A minibinder for a transglycosylase SLT domain

A tyrosine stood out on this target, at the heart of a site formed by a leucine, a phenylalanine and an isoleucine and fringed with lysines. The target was a transglycosylase SLT domain-containing protein from Candidatus Sungbacteria, and the binder was a helical miniprotein of 87 residues.

Target sequence: MDVKEFAERTAREAGLRPDLIQNLIRCESEWKLDAKGDNGASYGILQFKAPTFALFSKKYGLEDLEIENPYHQIELASLMIRDGYIIHWKNCGKKLGLIK

Starting binder: MTKAQKKLAKFFDFVNDNYDKFTDKQQDALIKYLDRAAQVIKKNGDKDDSEEQVEEILEDVVESFSEDSDDELYDDLEKEVRKIIKQ

In silico complex, binder last:
């Protein structure tokens, strides 16, 4: 399953608008799988910081997830956004109207 | 962002910046406090008391960690929380 289709399906499964994660990915990384931001502190398709990825992987019992895997980033982000943590993506969240 | 959202975001940044200094039990506690604050914002949205409720949660974090953290980490936590609340 390609990454764009996975982002849409994953958003639906989390009860989110089907295009929410796709739009966030476009804003954060332009779909670049190995994007690096914040002087290397943010990585990948959804620009996760490693501490955030580790903390929420632990929270959801998904400690085998790998930050380098774009499918894992999409899965973890869907759970975080469902649970009110859109503020991790505060700049793009504002641009997309997901944060006031 | 609302004032409540800004305060949660600043605290979230502090937790990320200091993640490796917290024990596993402290990390578990932090995520529970973060969840409470995120739910306040999700349920209340633009309501005026969301900022106060987030501030109360942050004060609870400081109280919870007062006896179980090393002095330097606790000092940094308390200073950051006080800074966040006063903004």
């Amino acid at each position: 399953m390609d990454v764009k289709e996975f982002a849409e399906r994953t958003a639906r499964e989390a009860g989110l608008r089907p295009d929410l994660i796709q739009n966030l990915i476009r804003c954060e990384s332009e779909w670049k799988l190995d994007a690096k931001g914040d002087n290397g502190a943010s990585y990948g398709i959804l620009q996760f910081k490693a501490p955030t990825f580790a903390l929420f992987s632990k929270k959801y019992g998904l400690e085998d997830l790998e930050i380098e895997n774009p499918y894992h980033q999409i899965e973890l982000a869907s759970l975080m956004i469902r649970d009110g943590y859109i503020i991790h993506w505060k700049n793009c969240g504002k641009k997309l109207g997901l944060i006031k | 962002m609302t004032k409540a959202q800004k305060k949660l975001a600043k605290f979230f940044d502090f937790v990320n910046d200091n993640y490796d200094k917290f024990t596993d039990k402290q990390q578990d506690a932090l995520i529970k406090y973060l969840d409470r604050a995120a739910q306040v914002i999700k349920k209340n949205g633009d309501k005026d008391d969301s900022e106060e409720q987030v501030e109360e949660i942050l004060e609870d974090v400081v109280e919870s960690f007062s006896e179980d953290s090393d002095d330097e980490l606790y000092d940094d936590l308390e200073k950051e929380v006080r800074k966040i609340i006063k903004q």

All structures were modeled, and the effects on binding were estimates that no experiment had tested.

That tyrosine was Tyr85. The binder's second helix met it with Leu34, Asp35 and Ala38, while the first helix set Phe12 against the target's Phe56, Ile87 and His88, and Tyr19 against its Pro51, Ala54 and Leu55. Each mutant was made from the running best, initially the starting design, and compared with it.

The first mutant, L34H, lowered predicted affinity. The binder's Leu34 had rested against the target's Tyr85 and hydrogen-bonded to it through the backbone. The mutant could not be placed reliably, but a polar imidazole may have been a poor match for this largely hydrophobic spot.

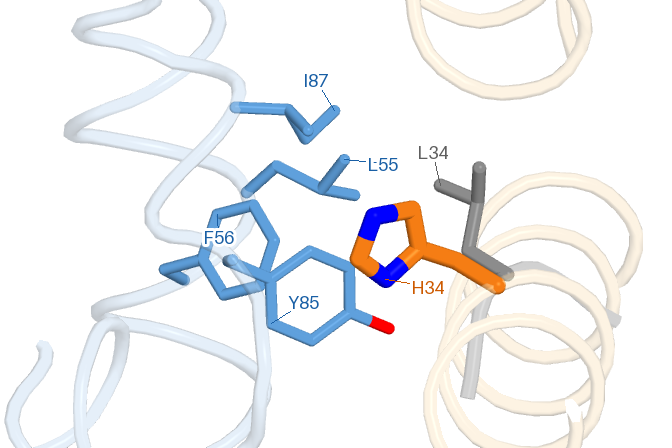
L34H, laid onto the earlier pose by the target's Leu55, Phe56, Tyr85 and Ile87, with the old side chain gray, the new one orange and target residues blue. In every panel, a dashed line is a polar contact in that particular model; the description keeps to bonds found in a majority of the models.

With L34M/D35M, computed binding went down sharply, and no dependable pose emerged. The binder's Asp35 had formed a salt bridge with the target's Lys59 and hydrogen-bonded to Tyr85. A methionine side chain could do neither, although the change at position 34 may have cost something too.

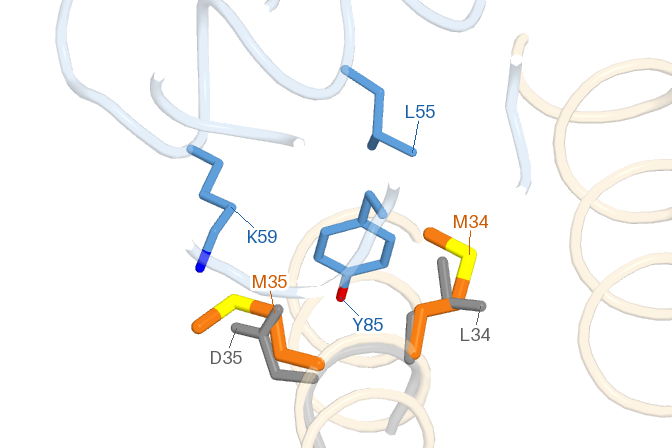
L34M/D35M, overlaid on the earlier pose beside the target's Leu55, Lys59 and Tyr85.

For F12I/Y19K, predicted affinity decreased. Both binder rings had covered hydrophobic surface, Phe12 around the target's Ile87 and Tyr19 around its Leu55. A branched side chain and a flexible, charged one probably covered it less well, but the uncertain pose left their shares unknown.

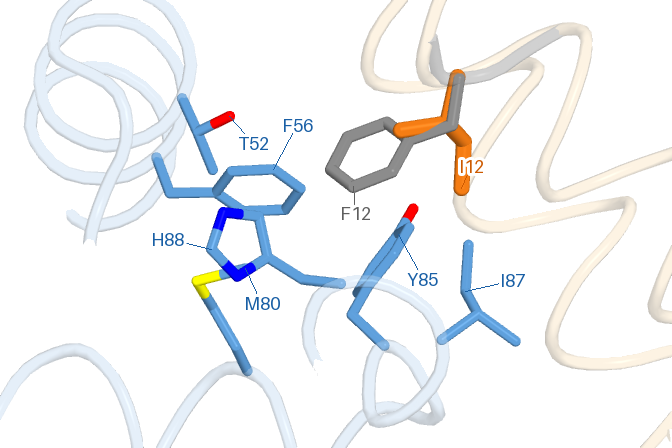
F12I, overlaid on the earlier pose among the target's Thr52, Phe56, Met80, Tyr85, Ile87 and His88.

A38E was predicted to weaken binding greatly. The binder's Ala38 had sat close against the target's Gly84 and Tyr85. The mutant's placement was unreliable, but glutamate plausibly needed more room, and would have brought negative charge near the target's Asp83.

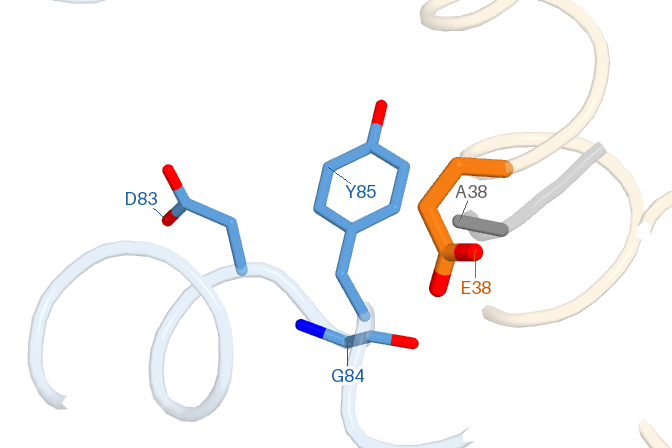
A38E with the target's Asp83, Gly84 and Tyr85.

Predicted affinity fell steeply with A4L/I31V, which gave no trustworthy pose. The binder's Ala4 had made no lasting contact, whereas Ile31 had touched the target's Leu55, Phe56 and Lys59. Valine's shorter reach was the likelier cause, though neither substitution was tried alone.

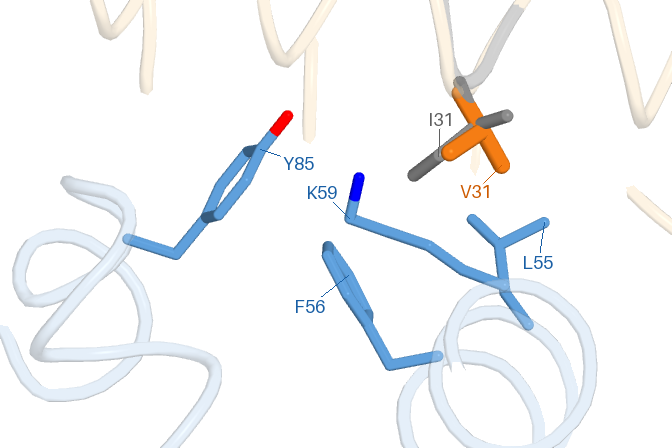
I31V, superposed on the earlier pose near the target's Leu55, Phe56, Lys59 and Tyr85.

With Q27I/I41V, computed binding went up sharply. The binder's Gln27 had touched the target's Leu55, while Ile27 lay against Lys58, whose hydrocarbon stem could suit a nonpolar neighbor. Position 41 made no lasting contact before or after. The binder's Asn16 settled against the target's Thr52, but Asp24 lost its salt bridge, and Ile31 and Asp35 each gave up some packing. These contacts hardly explained so large a gain. Both substitutions entered the running best.

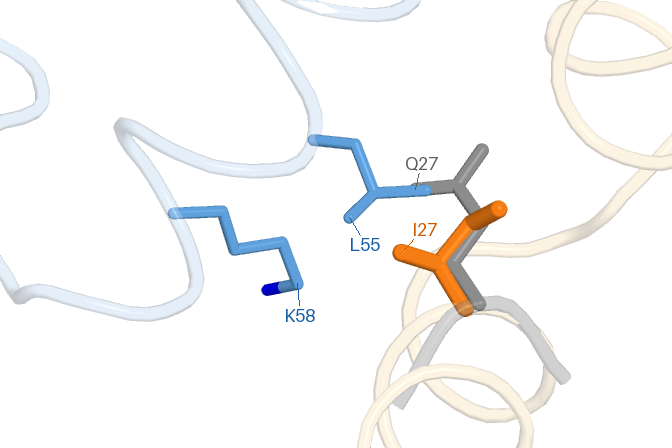
Q27I with the target's Leu55 and Lys58.

N16D/V41I decreased predicted affinity. The binder's Asp16 kept the hydrogen bond to the target's Thr52, added one to its backbone and touched Pro51, while the restored Ile41 made no steady contact. Elsewhere, the binder's Gln5 replaced Ala9 against the target's Ile87, and Leu34 lost its packing with Tyr85. Since position 16 looked well accommodated, the return to isoleucine may have been the cost.

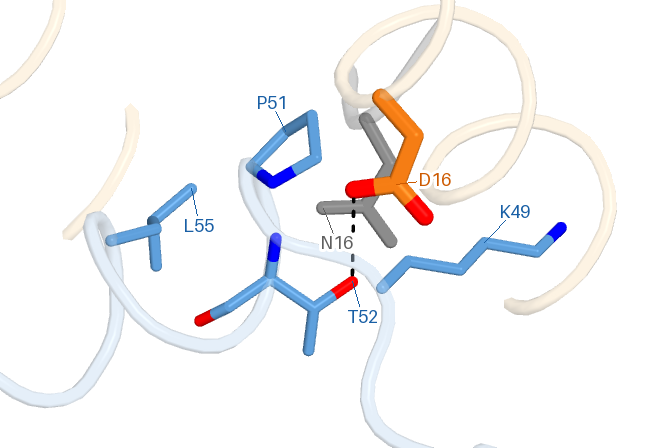
N16D with the target's Lys49, Pro51, Thr52 and Leu55.

F12Y brought a large fall in predicted affinity and left the pose in doubt. The binder's Phe12 had been surrounded by the target's Phe56, Tyr85, Ile87 and His88. Tyrosine added only a hydroxyl, suggesting that this pocket lacked either room or a partner for it.

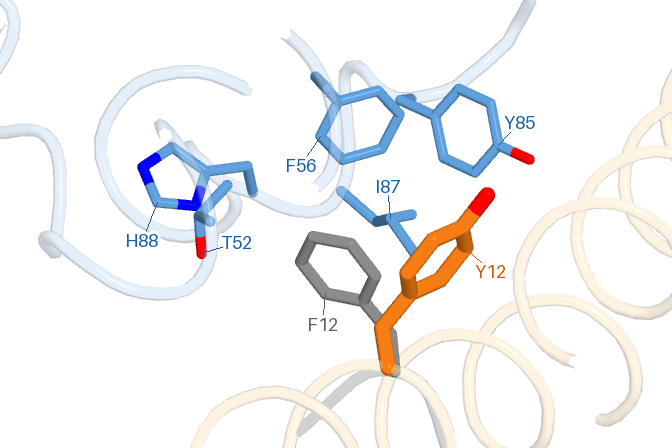
F12Y, laid onto the earlier pose among the target's Thr52, Phe56, Tyr85, Ile87 and His88.

K21S/I31L left computed binding essentially unchanged. Binder position 21 stayed out of contact, and Leu31 met the target's Leu55 and Lys59 as isoleucine had, consistent with their equal size. A new hydrogen bond from the binder's Gln39 to the backbone of the target's Asp83 brought no evident benefit, and the running best stood.

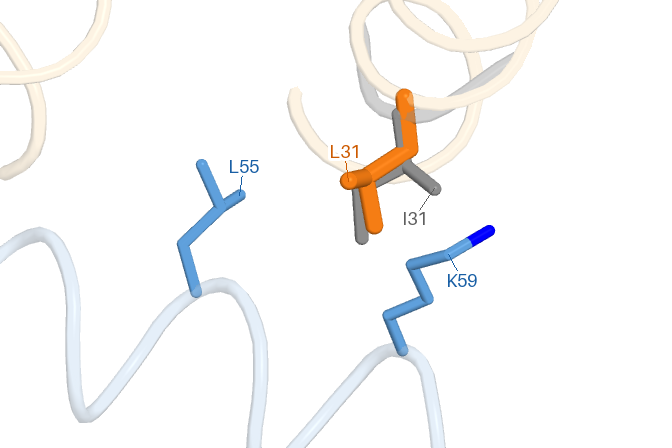
I31L with the target's Leu55 and Lys59.

Y19E sent computed binding far down, with no convincing pose. The binder's Tyr19 had spread over the target's Pro51, Ala54 and Leu55. That nonpolar patch presumably preferred a broad ring to a carboxylate, which is costly to take out of water.

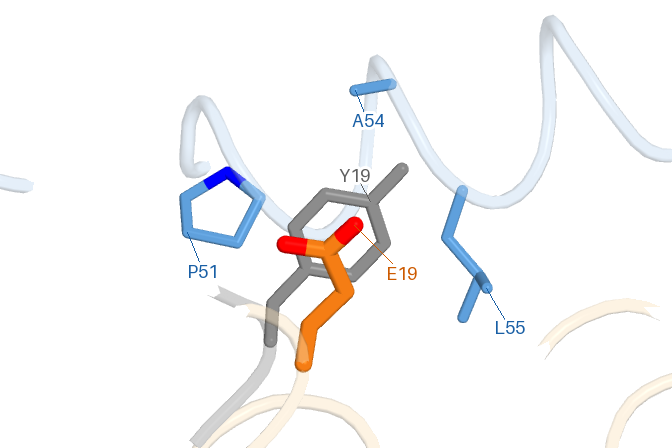
Y19E with the target's Pro51, Ala54 and Leu55.

L34Y was predicted to strengthen binding. The binder's Tyr34 kept leucine's packing and backbone hydrogen bond with the target's Tyr85 and also reached Leu55 and Phe56, so the larger ring seemed to fill the space between them. The first helix traded contacts: Gln5 replaced Leu8 and Ala9 on the target's Ile87, Asn16 reached its Lys49, and Phe12 left its Phe56. This mutant became the running best.

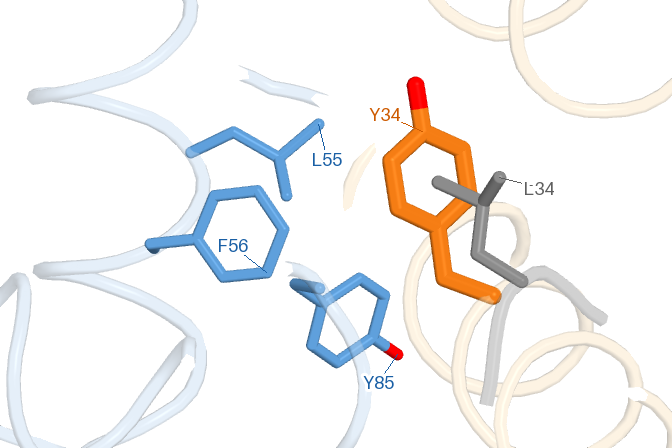
L34Y with the target's Leu55, Phe56 and Tyr85.

Predicted affinity decreased greatly with N16Q/D46E. The binder's Gln16 still touched the target's Lys49 and Pro51 and hydrogen-bonded to Thr52, but lost the bond to that threonine's backbone. Glu46 gave up the packing and salt bridge that Asp46 had made with the target's Lys100. Each side chain had grown by a methylene, and either might have overshot its partner.

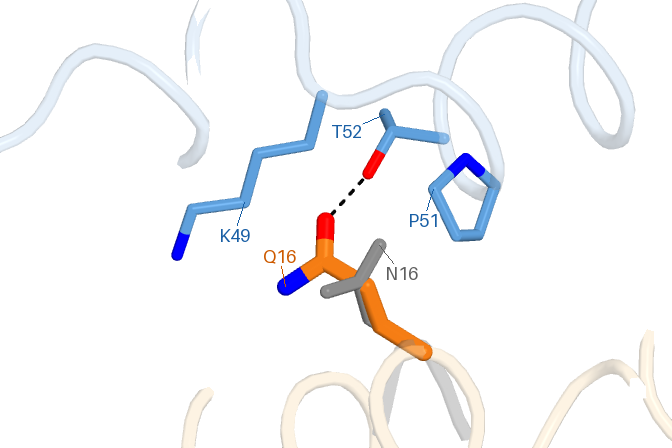
N16Q with the target's Lys49, Pro51 and Thr52.

For Y19V/D35T, computed binding went down heavily, and the binder found no reliable placement. It had lost both the ring over the target's Pro51, Ala54 and Leu55 and the charge paired with Lys59. Valine and threonine also branch near the backbone, which helices tend to disfavor, so several explanations remained open.

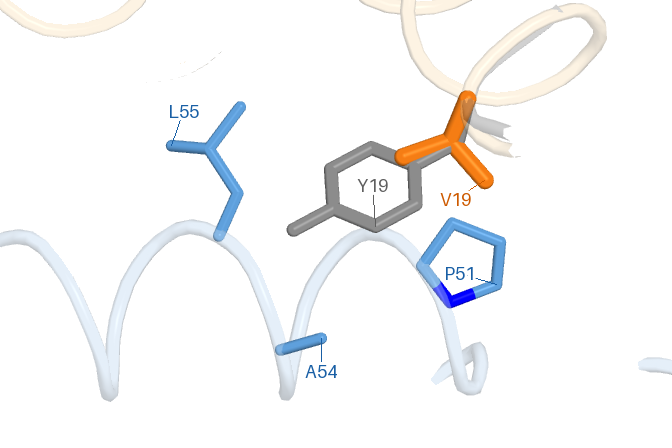
Y19V, overlaid on the earlier pose by the target's Pro51, Ala54 and Leu55.

M1Q was predicted to weaken binding severely, and its pose was uncertain. The binder's Met1 had lain against the target's Lys90 and Ile99, with a hydrogen bond between its backbone and that of Lys100. Glutamine could in principle have kept that bond, which pointed to the nonpolar side chain as the loss.

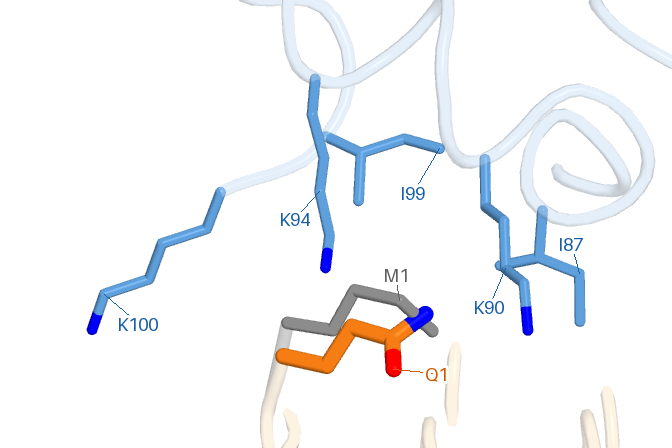
M1Q with the target's Ile87, Lys90, Lys94, Ile99 and Lys100.

With Y34V, predicted affinity fell a long way. No credible pose was available to inspect, but valine was probably far too short to span the target's Leu55, Phe56 and Tyr85 as the binder's Tyr34 had.

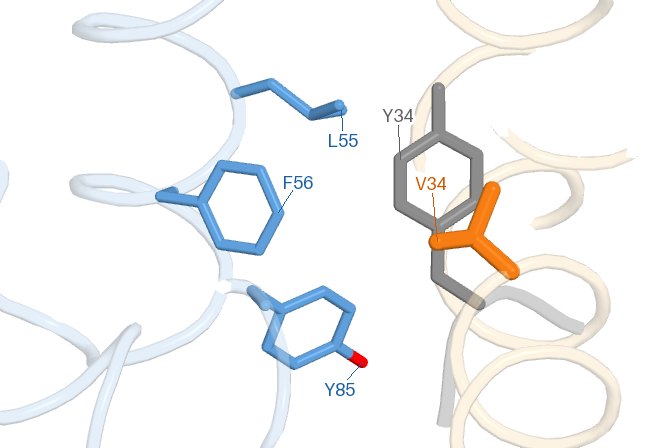
Y34V with the target's Leu55, Phe56 and Tyr85.

D24K/Y34L also decreased predicted affinity greatly. The binder's Leu34 held on to the target's Tyr85 but lost Leu55 and Phe56, and the first helix returned to its earlier contacts. Position 24 only grazed the target's Lys58 either way, though lysine there put like charges near each other. That may have added to the cost of removing the ring.

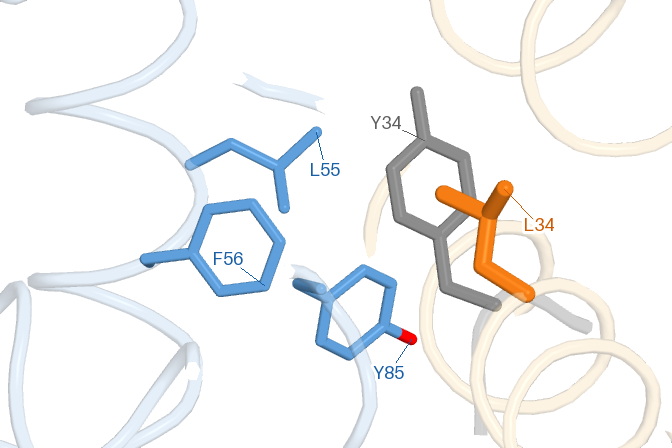
Y34L with the target's Leu55, Phe56 and Tyr85.

With A38G/K42V, computed binding went down markedly, and the binder adopted a different pose. Its Ala38 had touched the target's Tyr85, and its Lys42 had hydrogen-bonded to the backbone of Arg82. Now Val42 lay against the target's Ala50 and Pro51, and Gly38 just brushed Pro51. Losing the lysine may have freed this end of the helix, although the contacts could not separate the substitutions.

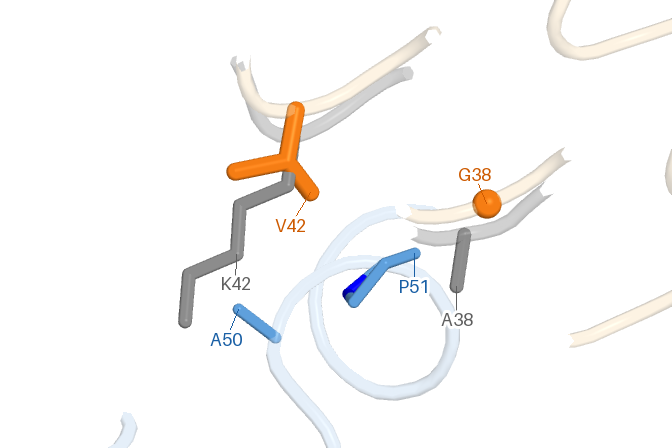
A38G/K42V by the target's Ala50 and Pro51, with the old binder laid onto the new pose.

Predicted affinity rose with N16D/A38G. The binder's Asp16 kept asparagine's hydrogen bonds to the target's Thr52 and its contact with Pro51, but left Lys49. Gly38 only skimmed the target's Asp83 and Tyr85, and the binder's Lys42 came against Asp83, perhaps because removing a methyl allowed a closer approach. Meanwhile Ile27 left the target's Lys58, and Tyr34 lost its packing and Asp35 its backbone bond with the target's Tyr85. Each substitution had fared poorly with another partner, so neither could take sole credit. Both joined the running best.

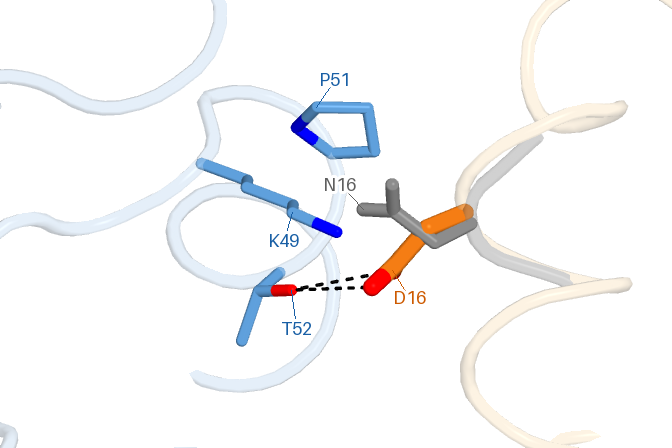
N16D with the target's Lys49, Pro51 and Thr52.

I31T/Y34F caused a steep drop in predicted affinity and yielded no secure pose. The binder's Ile31 had lain along the target's Leu55, Lys58 and Lys59, and threonine offered less nonpolar surface. Phenylalanine kept the ring that met the target's Leu55 and Phe56 but lacked the hydroxyl, whose importance this pair could not settle.

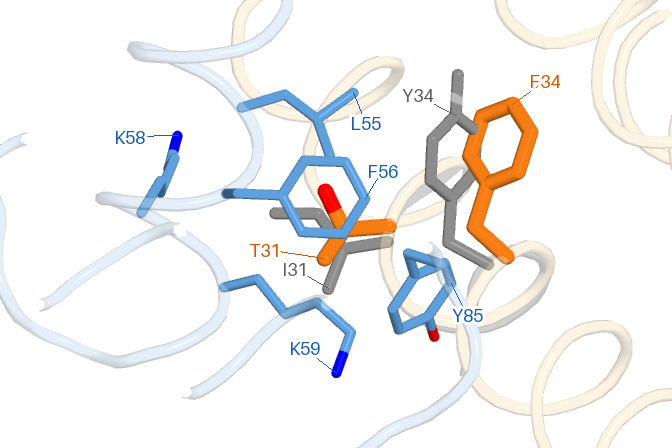
I31T/Y34F, superposed on the earlier pose near the target's Leu55, Phe56, Lys58, Lys59 and Tyr85.

The best design overall therefore carried N16D/Q27I/L34Y/A38G/I41V. Its predicted affinity was far above that of the start, and its interface was modeled with confidence.

Final binder: MTKAQKKLAKFFDFVDDNYDKFTDKQIDALIKYYDRAGQVVKKNGDKDDSEEQVEEILEDVVESFSEDSDDELYDDLEKEVRKIIKQ

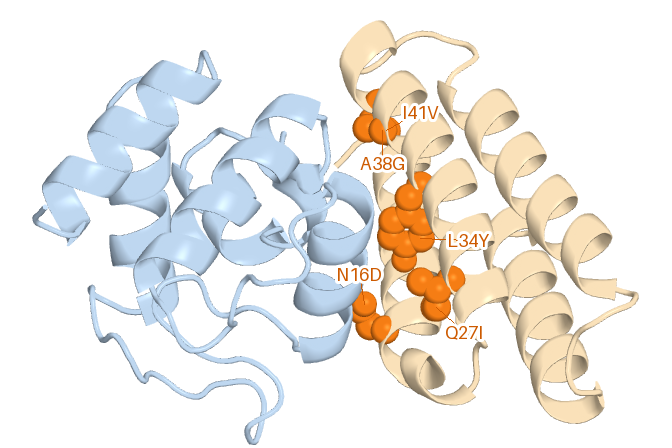
The final complex, with the target pale blue, the binder pale orange and the side chains that differ from the start as orange spheres.

For this target, the predictions favored a hydrophobic center built from particular shapes. The binder's Phe12 met the target's Tyr85, Ile87 and His88, its Tyr19 covered Pro51, Ala54 and Leu55, and its Tyr34 reached Leu55 and Phe56. Isoleucine or leucine served at binder position 31, beside the target's Leu55, and Met1 supplied a nonpolar anchor against the target's Lys90, Lys94 and Ile99.

Around that center, the predictions favored a short hydrogen-bonding side chain at binder position 16 for the target's Thr52, and complementary charges: the binder's Asp28 and Asp35 for the target's Lys58 and Lys59, and its Lys42 for the target's Asp83. They favored a very small residue at binder position 38. Ile27 and Val41 helped as a pair, though only Val41, against the target's Gly84, made a steady contact in the end.

The predictions argued against a hydroxyl on the binder's Phe12, glutamate at 19 or 38, glutamine at 1, and histidine or valine at 34. Shortening position 31 and removing the charge at 35 or 42 also looked worth avoiding, on the weaker evidence of paired substitutions.